The surface covered by this antibody Fv was a highly charged patch on the B5 domain of the phenylalanine--tRNA ligase beta subunit from Oceanobacillus iheyensis, where an arginine-rich loop led into a helix lined with acidic side chains. All structures described here were modeled, and the effects on binding were computed estimates that have not been tested experimentally.

Target sequence: KSTKEVKVPLTQVNQRLGMELTEKDVQSVLNRLKFDFDQDGHTFIVHVPTRRRDITIFEDMLEEIIRIHGYDHLPY

Starting Fv, numbered sequentially along each chain: VH: EVQLVESGGGLVQPGRSLRLSCTASGFSVSSYIMDWVRQAPGKGLEWVAEIGIEGVVTHTEYAESVKGRFTISRDDSKSIVYLQMNSLRTEDTALYYCTRESTVYDGGKKYLYMDVWGKGTTVTVSS VL: DIQMTQSPSSVSASVGDRVTITCRASQSVESNVNWYQQKPGKAPKLLIYKASTLQSGVPSRFSGSGSGTDFTLTISSLQPEDFASYFCQQVRLSPITFGGGTKVEME

Here is the predicted structure of the unmutated complex.
Amino acid sequence: KSTKEVKVPLTQVNQRLGMELTEKDVQSVLNRLKFDFDQDGHTFIVHVPTRRRDITIFEDMLEEIIRIHGYDHLPY
Amino acid sequence: EVQLVESGGGLVQPGRSLRLSCTASGFSVSSYIMDWVRQAPGKGLEWVAEIGIEGVVTHTEYAESVKGRFTISRDDSKSIVYLQMNSLRTEDTALYYCTRESTVYDGGKKYLYMDVWGKGTTVTVSS
Amino acid sequence: DIQMTQSPSSVSASVGDRVTITCRASQSVESNVNWYQQKPGKAPKLLIYKASTLQSGVPSRFSGSGSGTDFTLTISSLQPEDFASYFCQQVRLSPITFGGGTKVEME
């Protein structure tokens, strides 16, 4: 029930991954994780359950995005 | 010299309160998740509470057995972590350790572990 | 909550023996398992984190393995200072939970 906020700017996601993810791509990942979020322009304010001890900063969310999205979209 | 020293334990009657203190030295407590872990006499380890890093993750979590009765807090300027224990019960009798959690990243994944422990402070709840 | 089932609860061993301790998680914790040693009257001491990574200063006779739900701690050749209790711990999800412990005794 308790959550913590992690900011996830879409431009930084794409810059760090070298990818062209859309807002829908990120929303899909968050929905699969069952994480609530708000948006401020192109920045997601993700409400991460506090029981997820491994997710506290942007880089942690980036790893979740890579894992969830990359699994569904493996090249070759 | 990295060190954690607990204090504030003692003998109290059920229903009373105690406040434990954990004083850190040799490192900046503000950079770490801090926890309380307890060990009843002759028993194993039970996690009690955690407090996150202010400004990064401002959260607290509690074991179900203590939720609503115990409050973890920190005063980073004094390098102290507290455990306020209200409505104490006999089953709260234990040696209470303060611990520091460190982080390592491997392949982008975060891993946490308790690398520094204090010697503990004894709380005995008895009529 | 994730239950950590540790076995055996105790083992009698001699110096030089190979000792294996196991932990099973009630659901996947990936590699988020740590191992601690506790001697009587002392605080726990971290041995292994991230399932298999040896903490600095811990002798190489200690090793950890496993991923998902099944984990092991191995002492390849028991030394006199290794008679102690050992605990596994999962840290993936709150509440943090420990195994029930394994007491390694001299016999």

Target Arg53 sat in the middle of the starting interface. It formed salt bridges with heavy-chain Glu50 and Glu101 and lay against heavy-chain Leu112 and light-chain Ile96. CDR-L3 ran alongside the target loop, making backbone hydrogen bonds, while CDR-H3 reached across to the helix. Each design was compared with the template, meaning the best design up to that point.

The first design carried heavy-chain E101D, shortening the CDR-H3 glutamate that paired with target Arg53. It underperformed in silico. The model could not place this variant reliably, but since aspartate kept the charge and gave up only a methylene, the likely problem was reach.

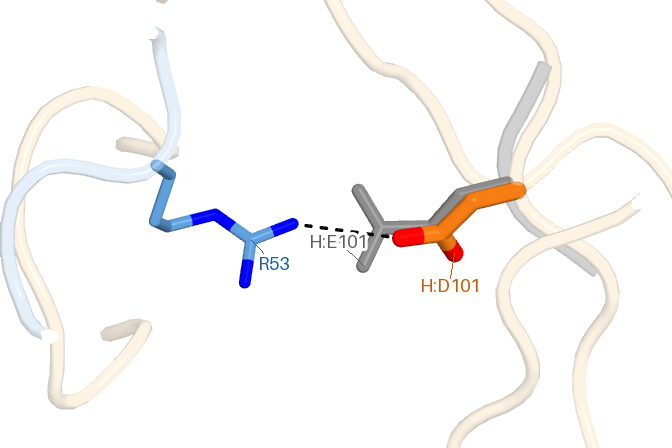
Heavy-chain E101D beside target Arg53, with the old side chain in gray, the new one in orange and the target residue in blue. The close-ups each come from a single predicted structure, whose polar contacts are dashed; a bond that most other predictions lack is treated as absent in the text.

Heavy-chain L112V changed another CDR-H3 neighbor of target Arg53, the leucine that rested against it. Predicted binding was reduced, and no dependable bound arrangement emerged. Arginine offers nonpolar surface as well as charge, and the shorter, beta-branched valine may have been unable to cover it as leucine had.

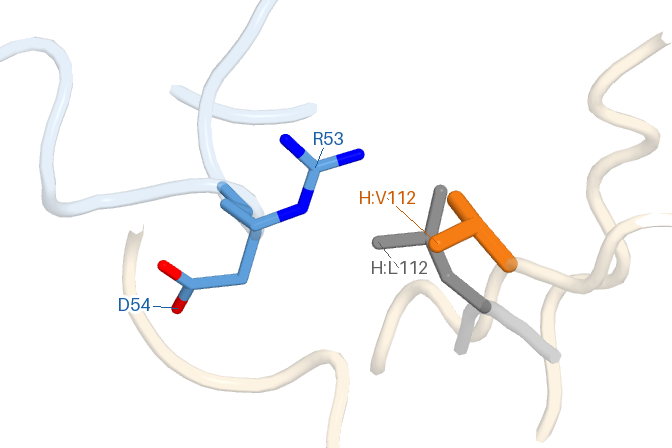
Heavy-chain L112V with target Arg53 and Asp54.

In CDR-L3, light-chain R92W replaced an arginine that made a backbone-to-backbone hydrogen bond with target Arg53 and lay close to the like charge of target Arg52. The mutation was predicted to impair binding. The variant's position on the target was uncertain, so contacts could not explain the result. Any relief of charge repulsion was apparently outweighed by losing the arginine or accommodating the indole.

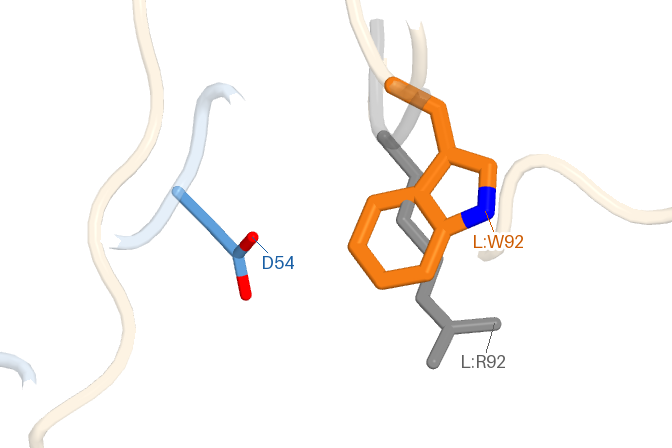
Light-chain R92W near target Asp54.

Light-chain R92Y put a smaller, more polar aromatic ring in place of the same arginine next to target Arg52 and Arg53. Predicted affinity decreased here too, again without a trustworthy model of the complex. Either aromatic residue could in principle have kept the backbone hydrogen bond, which suggested that the arginine side chain contributed something of its own.

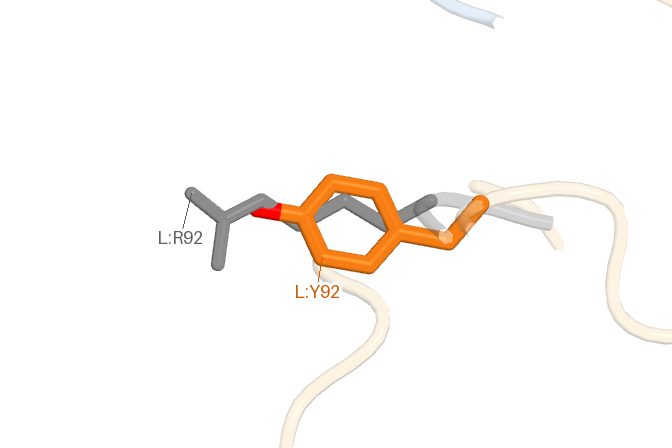
Light-chain R92Y, with no target residue near enough to be drawn.

Heavy-chain K110R altered a CDR-H3 lysine that lay against target Asp54, hydrogen-bonded to Thr56 and formed a salt bridge with Asp60. This design underperformed the template in silico, and its contacts could not be assigned with confidence. The charge was unchanged, so the site probably suited lysine's compact ammonium group better than a broad, flat guanidinium.

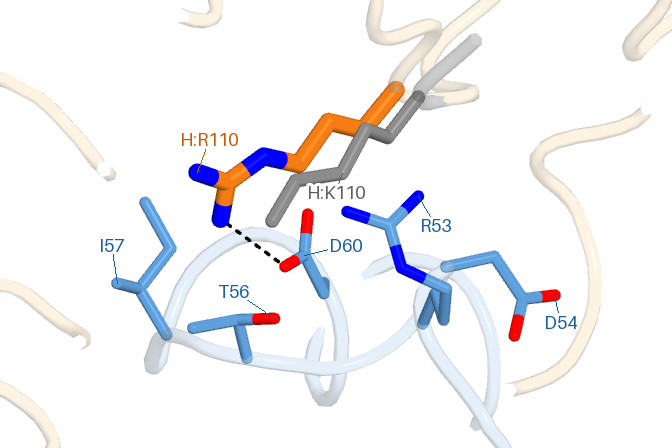
Heavy-chain K110R among target Arg53, Asp54, Thr56, Ile57 and Asp60.

Light-chain I96Y exchanged the CDR-L3 isoleucine flanking target Arg53 for a tyrosine. The change was expected to reduce affinity. No reliable binding geometry was obtained, though a plausible reading was that the larger ring crowded an arginine already closely surrounded by both antibody chains.

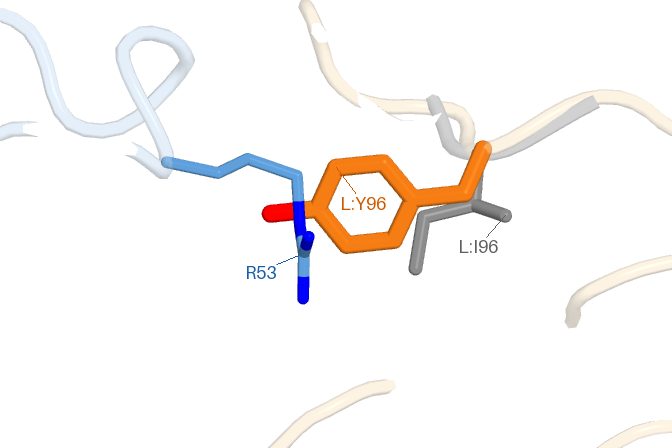
Light-chain I96Y, laid onto the template's pose, with target Arg53.

Light-chain E30R reversed a charge in CDR-L1, where the glutamate had sat near the similarly negative target Asp54. Predicted binding was improved, and this design became the template. The new arginine formed salt bridges with target Asp54 and Glu64 and leaned against Arg67. Further salt bridges appeared between heavy-chain Lys109 and target Glu63, and between light-chain Arg92 and target Asp54. Turning repulsion into attraction seemed to more than pay for bringing a positive charge near target Arg52 and Arg67.

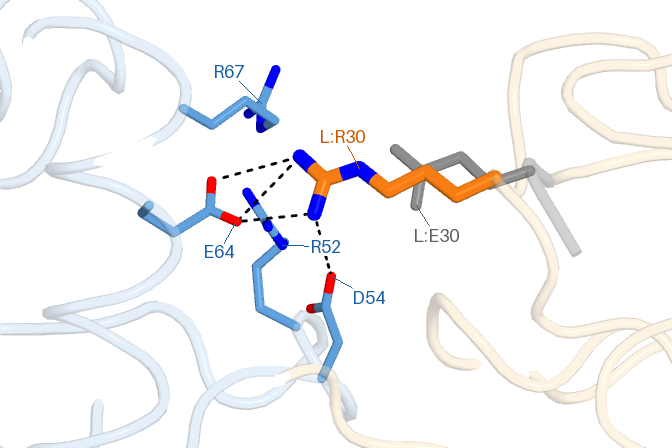
Light-chain E30R with target Arg52, Asp54, Glu64 and Arg67.

Light-chain S94W enlarged a CDR-L3 serine that touched target Arg51 and Arg53 and shared a backbone hydrogen bond with Arg51. Against the new template, predicted affinity decreased. Tryptophan preserved those contacts and also reached target Thr50, but heavy-chain Glu61, in the framework, lost its hydrogen bond to that threonine. Heavy-chain Lys109 also lost its packing and salt bridge with target Glu63. The bulky ring probably found room at the expense of interactions elsewhere.

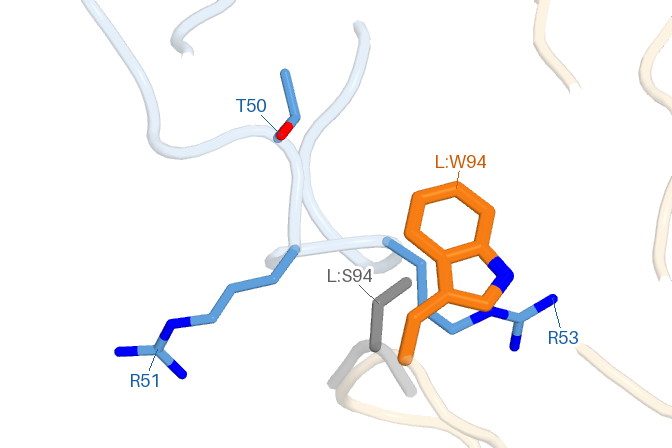
Light-chain S94W alongside target Thr50, Arg51 and Arg53.

Heavy-chain G108F added a side chain in CDR-H3 where glycine had only grazed target Glu63. The design outperformed the template in silico by a wide margin, and the mutation was carried forward with light-chain E30R. The phenyl ring settled against target Leu17, Glu59, Leu62, Glu63 and Ile66, all in helices. The leucines and isoleucine offered a hydrophobic patch, bordered by glutamates, and burying that surface was the likely source of the gain.

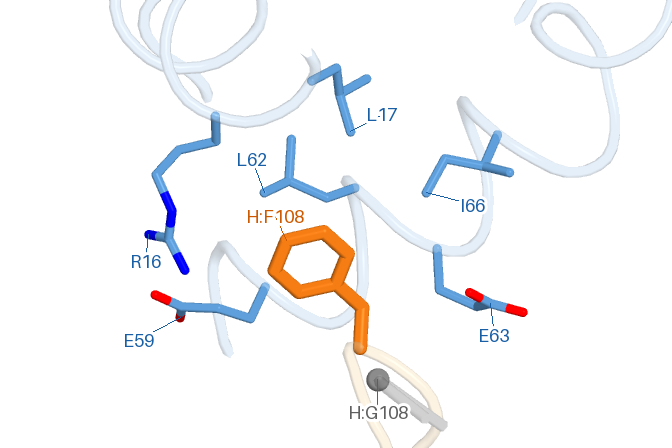
Heavy-chain G108F with target Arg16, Leu17, Glu59, Leu62, Glu63 and Ile66.

Light-chain R30S substituted a small, neutral residue for the arginine that bridged target Asp54 and Glu64 near Arg52 and Arg67. It was predicted to impair binding. Serine made no persistent contact with the target. Heavy-chain Lys109 lost its salt bridge to target Glu63, heavy-chain Lys110 lost a hydrogen bond to the backbone of target Arg53, and light-chain Arg92 now lay near the like charge of target Arg67. The position thus appeared to benefit from a positive partner for the target's acids, beyond simply being rid of glutamate.

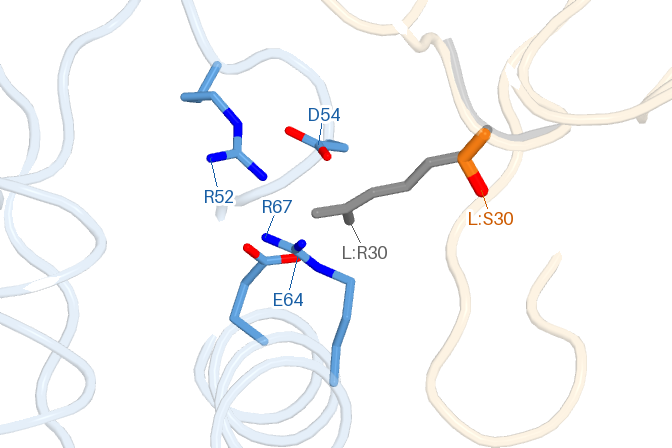
Light-chain R30S with target Arg52, Asp54, Glu64 and Arg67.

Heavy-chain F108I put a branched aliphatic side chain in place of the ring that covered target Leu17, Glu59, Leu62, Glu63 and Ile66. Predicted binding was reduced. Isoleucine still met Glu59, Leu62 and Glu63 but fell short of Leu17 and Ile66, and neighboring heavy-chain Lys109 lost its hold on target Glu63. Hydrophobicity alone seemed insufficient without the size to span the patch.

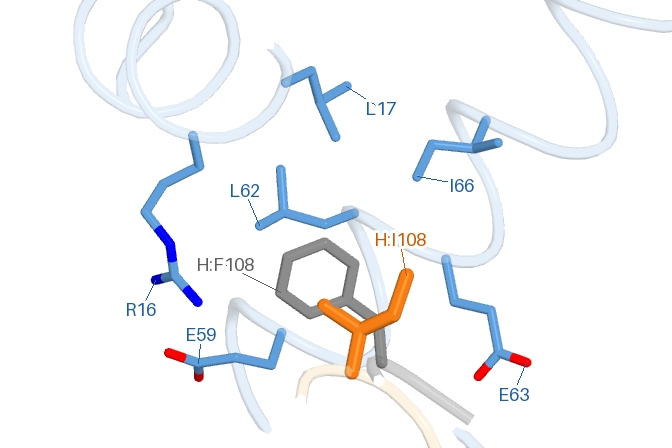
Heavy-chain F108I facing target Arg16, Leu17, Glu59, Leu62, Glu63 and Ile66.

Light-chain L93D introduced an acid into CDR-L3, where the template's leucine rested on target Arg52. The resulting design underperformed in silico. Aspartate engaged target Arg51 instead, packing against it and forming a salt bridge. Meanwhile, the salt bridges from heavy-chain Lys109 to target Glu63 and from light-chain Arg92 to target Asp54 disappeared, as did the hydrogen bond from heavy-chain Lys110 to the target Arg53 backbone. The new ion pair presumably could not repay the lost interactions and the cost of desolvating a carboxylate.

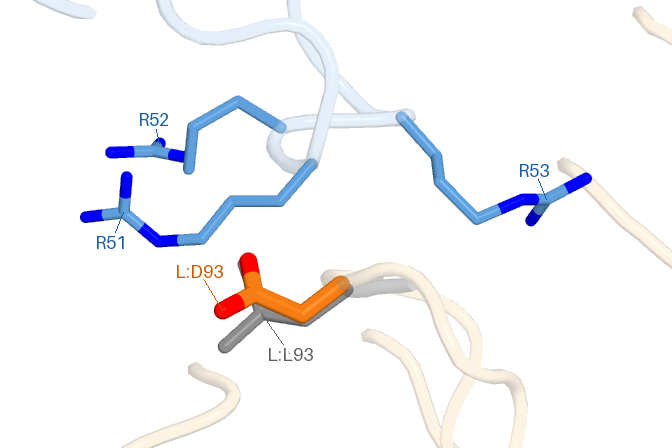
Light-chain L93D beside target Arg51, Arg52 and Arg53.

Light-chain R92N placed a short amide at a position whose arginine, still near target Arg52 and backbone-bonded to Arg53, now also packed against Asp54 and formed a salt bridge with it. Predicted affinity decreased sharply, and the complex could not be modeled with confidence. Together with the tryptophan and tyrosine results, this argued that excess bulk was not the whole explanation, and that arginine's length and positive charge probably mattered.

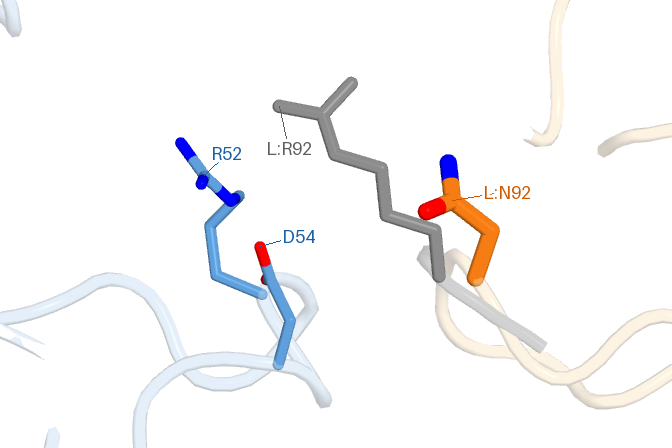
Light-chain R92N with target Arg52 and Asp54.

Heavy-chain L112K swapped the leucine lying against target Arg53 for a longer, charged side chain. This mutation was expected to reduce affinity greatly. There was no reliable structure to inspect, but lysine would have brought a positive charge next to the arginine and might have competed for its glutamate partners. Like valine, it would also have given up leucine's particular nonpolar shape.

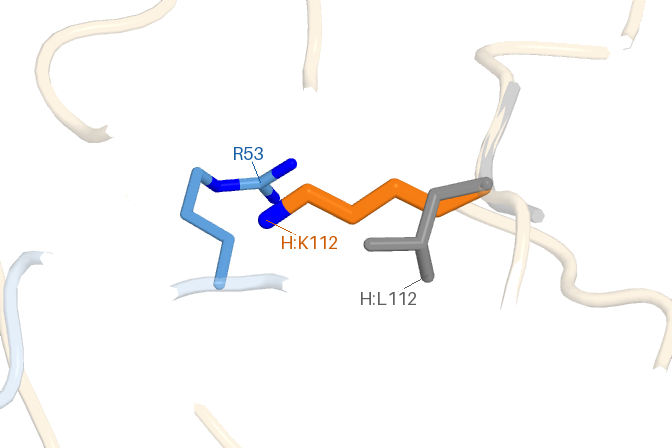
Heavy-chain L112K, laid onto the template's pose, with target Arg53.

Light-chain L93F made the residue resting on target Arg52 aromatic. It was predicted to improve binding and joined light-chain E30R and heavy-chain G108F in the template. Phenylalanine touched the same arginine, while heavy-chain Lys110 lost its hydrogen bond to the target Arg53 backbone, so the contacts alone did not account for the gain. A flat ring may simply have covered Arg52 better than leucine, whereas aspartate had left it altogether.

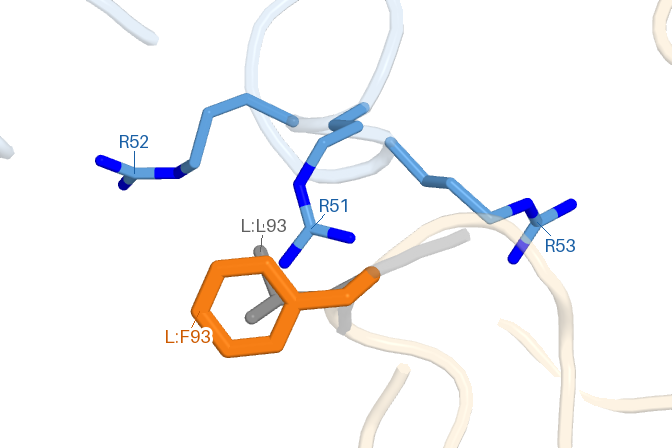
Light-chain L93F beside target Arg51, Arg52 and Arg53.

Heavy-chain F108Y added a hydroxyl to the ring seated on target Leu17, Glu59, Leu62, Glu63 and Ile66. Predicted binding was essentially unchanged, and the template kept phenylalanine. Tyrosine retained all of those contacts except Leu17. Since isoleucine had also lost Leu17 and fared worse, an aromatic ring extending to Ile66 seemed to matter more than touching Leu17 itself.

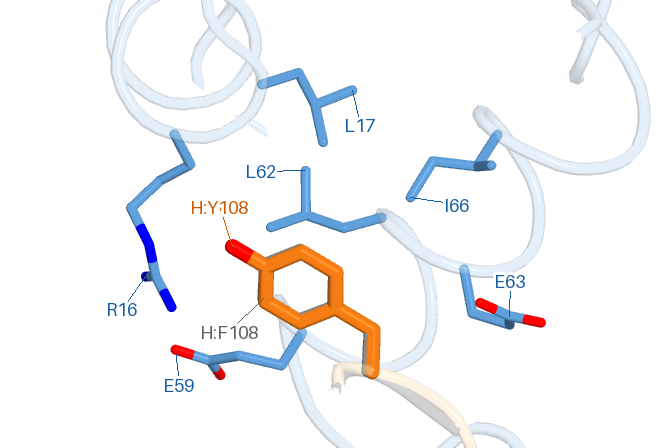
Heavy-chain F108Y with target Arg16, Leu17, Glu59, Leu62, Glu63 and Ile66.

The best design overall combined heavy-chain G108F with light-chain E30R and L93F. It far outperformed the starting Fv in silico, and its interface was modeled with confidence.

Final sequence: VH: EVQLVESGGGLVQPGRSLRLSCTASGFSVSSYIMDWVRQAPGKGLEWVAEIGIEGVVTHTEYAESVKGRFTISRDDSKSIVYLQMNSLRTEDTALYYCTRESTVYDGFKKYLYMDVWGKGTTVTVSS VL: DIQMTQSPSSVSASVGDRVTITCRASQSVRSNVNWYQQKPGKAPKLLIYKASTLQSGVPSRFSGSGSGTDFTLTISSLQPEDFASYFCQQVRFSPITFGGGTKVEME

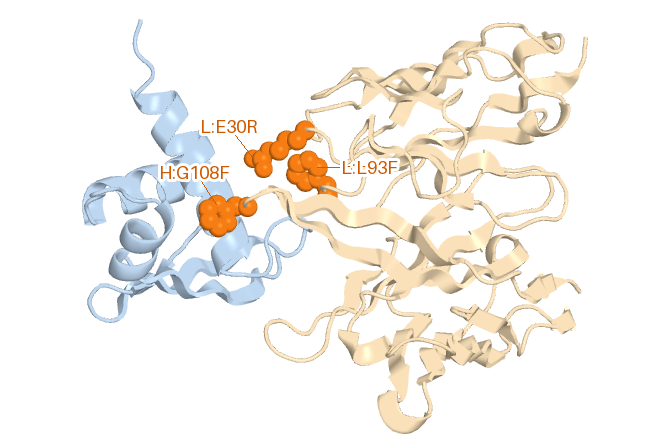
The whole final complex, with the target in pale blue, the binder in pale orange and the side chains that differ from the start as orange spheres.

Taken together, the predictions favored a binder that enclosed target Arg53 closely, with glutamates at heavy-chain positions 50 and 101, leucine at heavy-chain 112 and isoleucine at light-chain 96, while the CDR-L3 backbone hydrogen-bonded to the target loop. They favored positive side chains facing the target's acids: arginines at light-chain 30 and 92 for Asp54, the former also reaching Glu64, and lysines at heavy-chain 109 and 110 for Glu63 and Asp60, respectively. Aromatic rings were preferred at heavy-chain 108, where phenylalanine or tyrosine covered the hydrophobic helical patch, and at light-chain 93, where phenylalanine lay on target Arg52.

The same predictions argued against shortening the side chains around target Arg53, adding positive charge at heavy-chain 112, or putting large rings at light-chain 92, 94 or 96. They also disfavored acids at light-chain 30 and 93, small neutral replacements for the light-chain arginines at 30 and 92, and even the exchange of heavy-chain Lys110 for arginine. On this surface, a complementary charge appeared to help only when the side chain also had the length and shape to fit.